Researcher: How does a small helical binder grip a site where greasy strands are bordered by polar, charged loops? The target is a CENP-V/GFA domain-containing protein from Caulobacter segnis.

Target sequence: MRSGTACRFRRWTSAWPISTSSCATSFANARPSGASRTRKLVARQPMRPIFRPGRDAMILRTGGCRCGEIRYALSAEPMFHIACHCRDCQYVAGGSPNLTMVFPADTLTVTQGQPRVFKAREASGGSYFCGTCGVHVFSRPDKNRSLVAVKVGGLDNASDFKVQADMWMASAPPWHRPHDGAMQFDQNPPG

Starting binder: MDDDDDLIEFLIQFLKQLVKRLKKGEATPEEIEMAKKMMKFFAENGDDDDDVEDLVEELMELLKL

This is the structural model for those sequences.
């Protein structure tokens, strides 16, 4: 089912591109690092991990869009690290596989801003993006509103990302390579 | 195909492959931890799918849970 089915069609009716007056100037420079110094063998780490404040959800990961208007927090570790090679994901990711960490949906909290949503189909939960800088930050499967796929490019620290599964390899162009050690899936996997 | 169900179907296929790897003694500690997270997810949020329930039961036996 790859031949650009009709449900994937988009009709362009705009006469000219939408003009945006600026990226938000929220700057790329996060705050200063708090590197430890004397012990040499310690890689730098987050200034201080945010740990369990009693019974409230602990913030384990944070991220956002490029301009800083959208921020979010995650209160769990990811279930999966995946690469999706399907055509819709290629559009969203600008040609690469869409690289995400998957979380239970209730562990994601948008802490700043309001992402917009693009739905390729009415039933989709959609791909969420910043209306100012255009960056897609996460997506929600519609029927399984219990999951969220967080795009790794928006995470403040994704150095532990390691693809565990390549999805939709039948749609992968020749310059998408499977990831070492990852399980490979074509399309329409059996139930 | 980019149906919203693709991610859940992927989780199921991953667990099926992990069962095979566990039976061969090839599962890594990381894969086992991922399976435990997925089993917890299905227990808390899963559909009433008999195939998923059977898969989770088999994993519990293989992992001795």

Modeller: It has to cover nonpolar surface without stranding polar groups. All structures and outcomes here are computed, not measured.

Researcher: The first trial changes M to F at position 1, D to N at 6 and L to Y at 11. Binder M1 and D6 touch target W168, D6 with a hydrogen bond, and L11 meets target F80. Would binding be weaker or stronger?

Modeller: Weaker, most likely, and no reliable pose emerges. Tyrosine may crowd the first helix's hydrophobic face, but no edit is isolated.

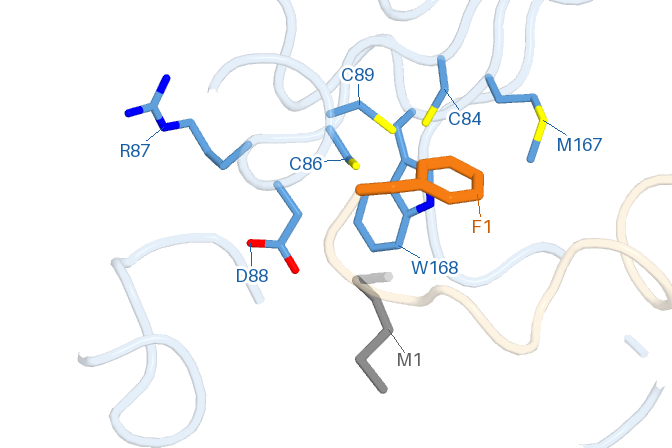
Position 1, M to F, overlaid on the earlier pose near target M167 and W168, with old side chains gray, new ones orange and target residues blue. The close-ups each come from a single predicted structure, whose polar contacts are dashed; only those that persist from model to model count as bonds in the text.

Researcher: Take E to F at position 9, in the first helix, where glutamate grazes target P189. Does that outperform the running best?

Modeller: It is predicted to, and it is carried forward. The ring rests on P189, plausibly because aromatic faces suit proline, although binder D6 leaves target W168.

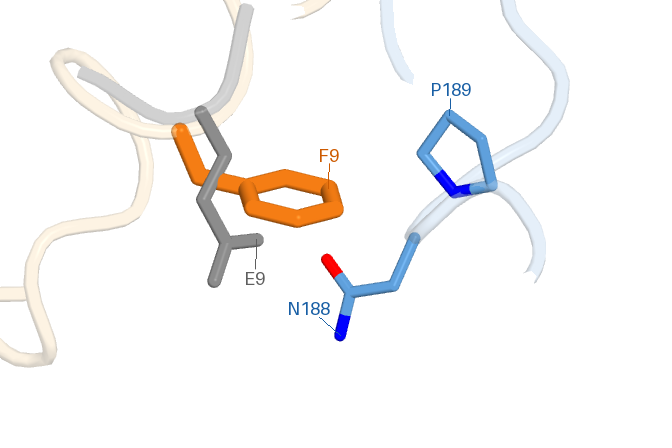
Position 9, E to F, beside target N188 and P189.

Researcher: Now I to F at position 8 and M to K at 34. I8 touches target D142 and L147, while M34, in the second helix, touches target F80 and Q164. Better, worse or tie?

Modeller: Far worse in the prediction, with no trustworthy pose. Burying lysine's charge against F80 could be costly, though the phenylalanine may contribute.

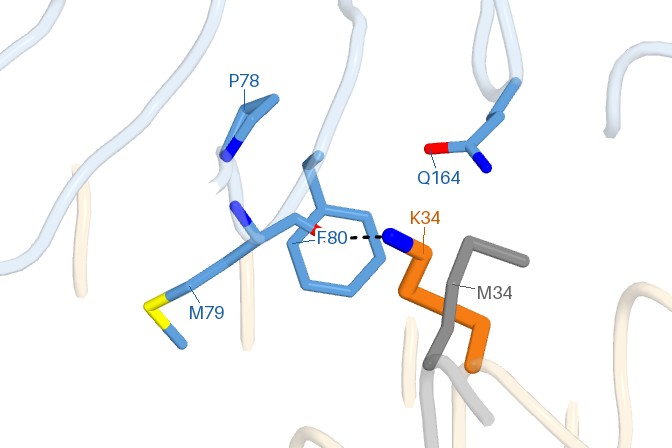
Position 34, M to K, near target F80 and Q164.

Researcher: Pair I to F at position 8 with F to A at 10. Binder F10 lies against target M167, W168, F185 and Q187. Any binding benefit?

Modeller: None; it's a predicted liability. The pose moves, F8 meets target R145 and L147, and A10 keeps only M167. Losing the broad ring at 10 probably matters, but the edits aren't separated.

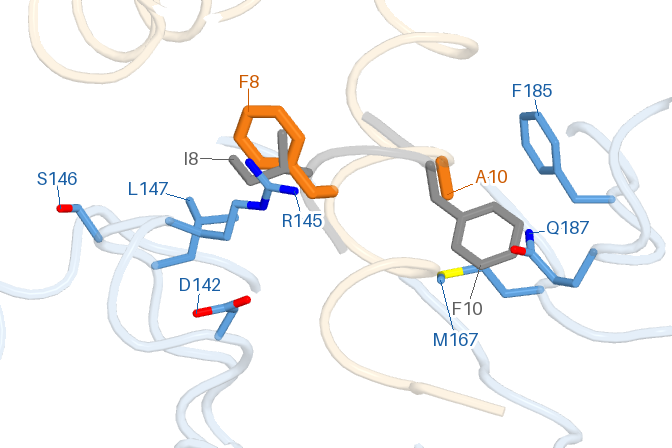
Positions 8, I to F, and 10, F to A, near target L147, M167 and F185.

Researcher: Consider D to L at position 3, F to R at 9 and M to I at 38. D3 brushes target S124, P141 and D142, F9 covers target P189, and M38 meets target F80. Does this hurt binding?

Modeller: Yes, as modelled. In a shifted pose, I38 retains F80, but L3 only skims target C89, and R9 hardly reaches P189. Weaker proline packing is one possible cause.

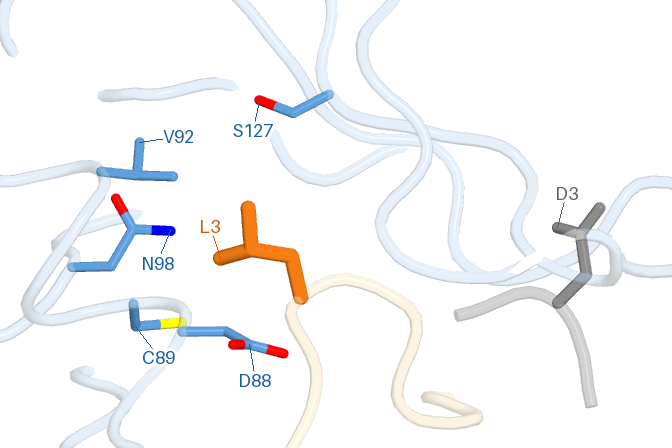
Position 3, D to L, near target D88 and C89, with the old binder overlaid on the new pose.

Researcher: What about F to L at both positions 14 and 41? Binder F14 touches target F80, Q164, M183 and F185, and F41 touches target M79, P104, S146 and L147. Weaker or stronger?

Modeller: Weaker, most likely. L14 keeps M183 and F185, and L41 only M79. Leucine is still hydrophobic, but seems too small to span these patches.

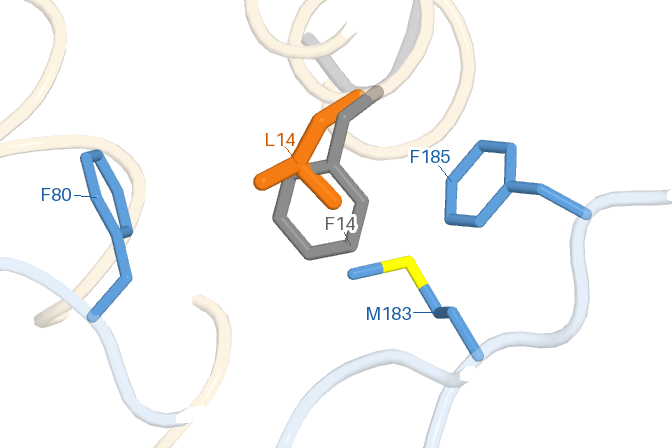
Position 14, F to L, near target F80, M183 and F185, with the old binder overlaid on the new pose.

Researcher: Does I to A at position 8, the side chain against target D142 and L147, beat the running best?

Modeller: No, it is expected to underperform. Alanine scarcely reaches target N144 and L147, and binder D5 ends up near the like charge of D142. A methyl group probably leaves L147 poorly covered.

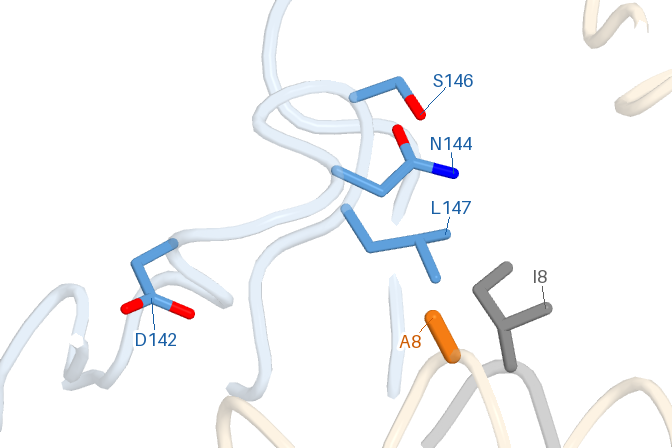
Position 8, I to A, near target D142, N144 and L147.

Researcher: How would you tag E to N at position 30, a second-helix residue with no lasting target contact?

Modeller: Worse, by prediction. Asparagine makes no lasting contact either, yet the pose shifts and binder D2 loses its salt bridge to target R121. Local contacts don't explain this; asparagine's poorer fit to helices might.

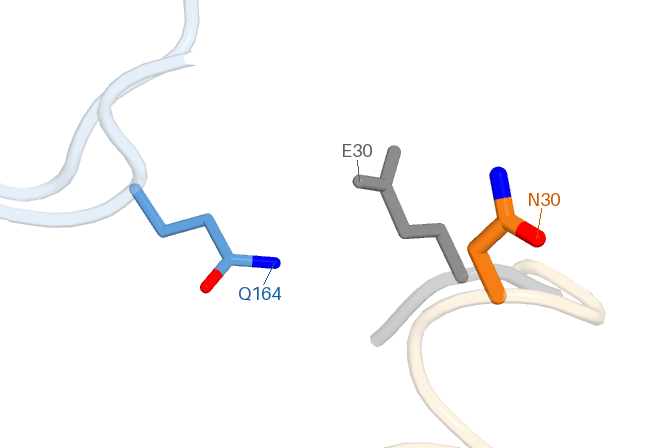
Position 30, E to N, with target Q164.

Researcher: Take D to S at position 2, D to I at 5 and L to P at 7. D2 pairs with target R121, D5 hydrogen-bonds to target K143's backbone, and L7 nestles against target V102, P141, L147 and M167. Any benefit?

Modeller: None; the prediction is worse, and the pose is uncertain. Proline could distort the helix and remove leucine's packing, but polar partners are also replaced.

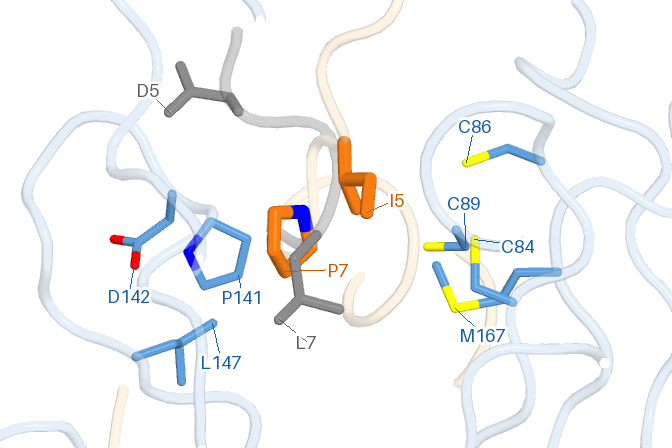
Positions 5, D to I, and 7, L to P, overlaid on the earlier pose near target P141, D142 and L147.

Researcher: Binder E31 has no persistent target contact. Does E to R at position 31 hurt?

Modeller: Yes, it hurts predicted binding. Arginine only brushes target G181, while binder L7 loses target V102 and P141. Why that distant packing suffers is unclear.

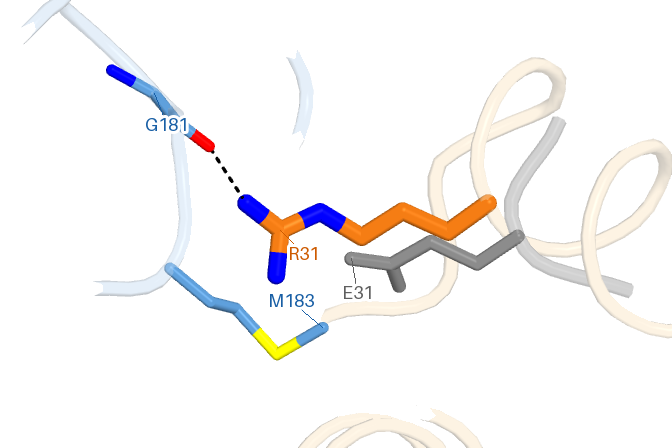
Position 31, E to R, near target G181 and M183.

Researcher: With F to T at position 9, replacing the ring on target P189, is binding weaker or stronger?

Modeller: Weaker, most likely. Threonine still touches P189, but the pose moves and binder I8 leaves target D142. Mere contact seems insufficient: glutamate and arginine also appear in designs that trail the one with phenylalanine.

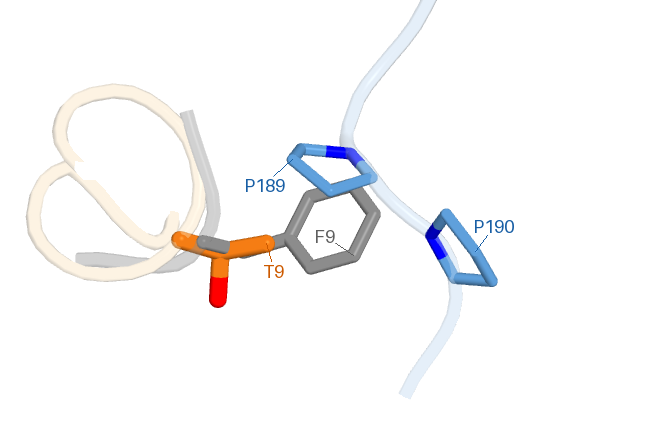
Position 9, F to T, near target P189 and P190, with the old binder overlaid on the new pose.

Researcher: Consider M to Q at position 1, Q to E at 17 and M to I at 34. M1 touches target C84 and M167, Q17 target M183, and M34 target F80 and Q164. Does this outperform the running best?

Modeller: It does in the prediction, and all three edits stay. Q1 meets target W168, while E17 and I34 keep their predecessors' partners. The binder resettles, and its L7 gains a backbone-to-backbone hydrogen bond with target P141. That may help, but no single edit earns the credit.

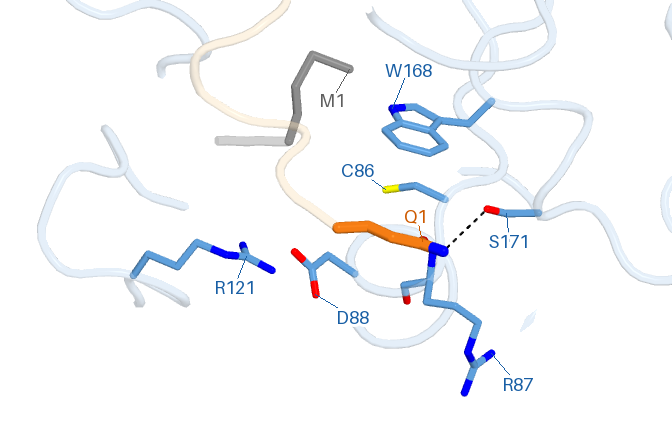
Position 1, M to Q, near target R121 and W168, with the old binder overlaid on the new pose.

Researcher: Next is D to Y at position 47, a binder loop residue without a stable target contact. Better, worse or tie?

Modeller: Better, as computed, so it joins the running best. The pose adjusts and tyrosine hydrogen-bonds to target N144 and S146. Its length probably reaches polar partners that aspartate cannot.

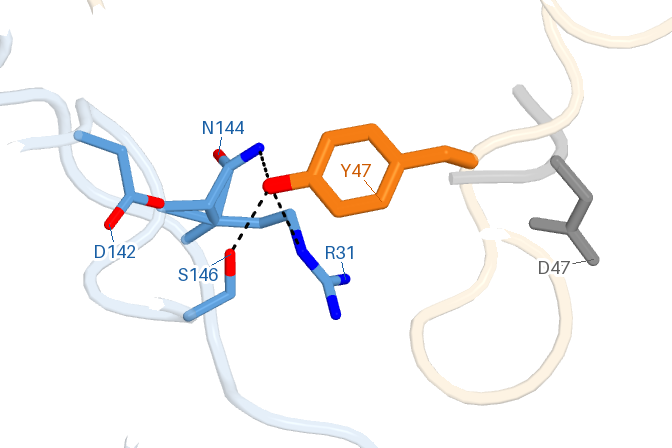
Position 47, D to Y, near target N144 and S146, with the old binder overlaid on the new pose.

Researcher: Any benefit from Q to R at position 13 with M to I at 38? Q13 lies on target P189 and M38 on target F80.

Modeller: Yes, a predicted benefit, and both are kept. Those contacts persist, and R13 adds a hydrogen bond to target Q187's backbone. As the pose shifts, binder D6 bonds to target K143's backbone and binder E31 meets target M183. Arginine's reach is a plausible reason, though I38, present in an earlier losing trial, is never tested alone.

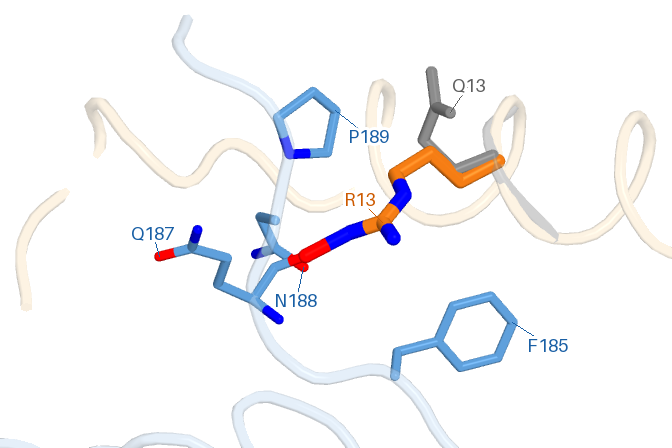
Position 13, Q to R, near target Q187 and P189, with the old binder overlaid on the new pose.

Researcher: Does D to Q at position 3 with D to T at 49 hurt? These loop residues only skim the target, D3 at K143 and D49 at K40 and L41.

Modeller: Yes, binding is expected to suffer. Q3 grazes target R121 and P141, T49 holds nothing steadily, and the binder shifts, losing its hydrogen bonds from D6 and L7. Removing acids near target lysines might weaken electrostatic attraction.

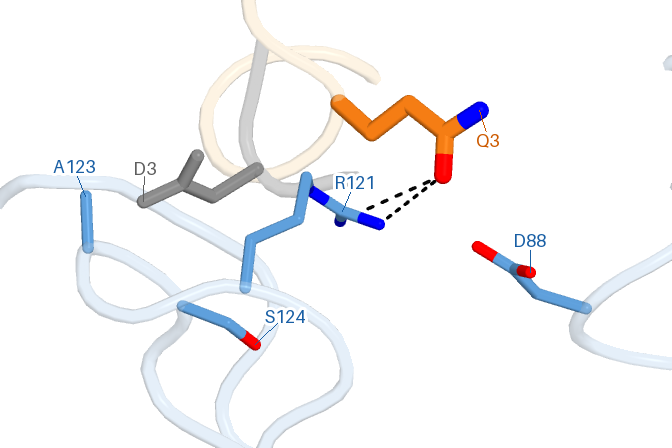
Position 3, D to Q, near target R121 and S124.

Researcher: And L to A at position 11, where leucine sits against target F80 and L147: weaker or stronger?

Modeller: Much weaker, most likely. Alanine hardly reaches F80, the pose slips, and the same D6 and L7 hydrogen bonds disappear. It probably leaves a hollow in the hydrophobic centre.

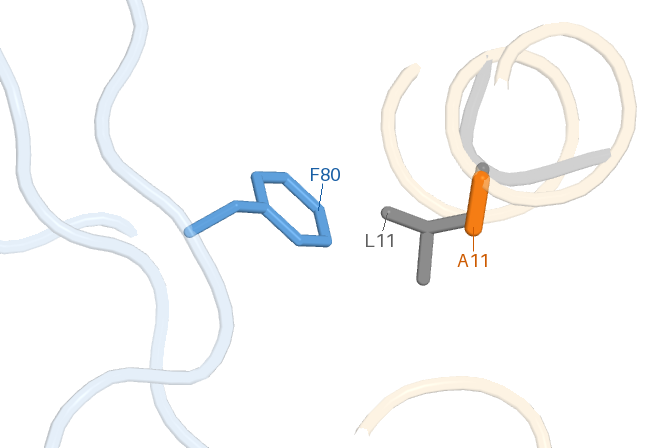
Position 11, L to A, near target F80, with the old binder overlaid on the new pose.

Researcher: Which design is best overall?

Modeller: The one carrying Q1, F9, R13, E17, I34, I38 and Y47. It is predicted to bind far better than the start, with a confidently modelled interface in which F9 now rests on target L41.

Final binder: QDDDDDLIFFLIRFLKELVKRLKKGEATPEEIEIAKKIMKFFAENGYDDDDVEDLVEELMELLKL

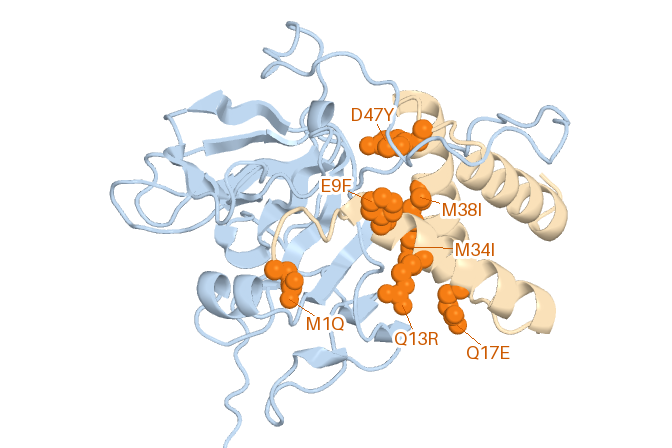
The final complex, target pale blue and binder pale orange, with side chains that differ from the start as orange spheres.

Researcher: What does this target want from a binder?

Modeller: The predictions favor full hydrophobic coverage of its strands, around target F80, L147, M167 and F185. The binder supplies leucines at 7 and 11, isoleucines at 8, 34 and 38, and aromatic rings at 10, 14 and 41, with another ring at 9 for the rim. The target's loops suit long hydrogen-bonding side chains, such as binder Y47 and possibly R13.

Avoid shrinking positions 8, 9 or 11. Combined edits also caution against smaller residues at 10, 14 and 41, proline at 7, tyrosine at 11 and lysine at 34. Even binder E30 and E31, which had no steady contacts when tested, are predicted to be better left alone.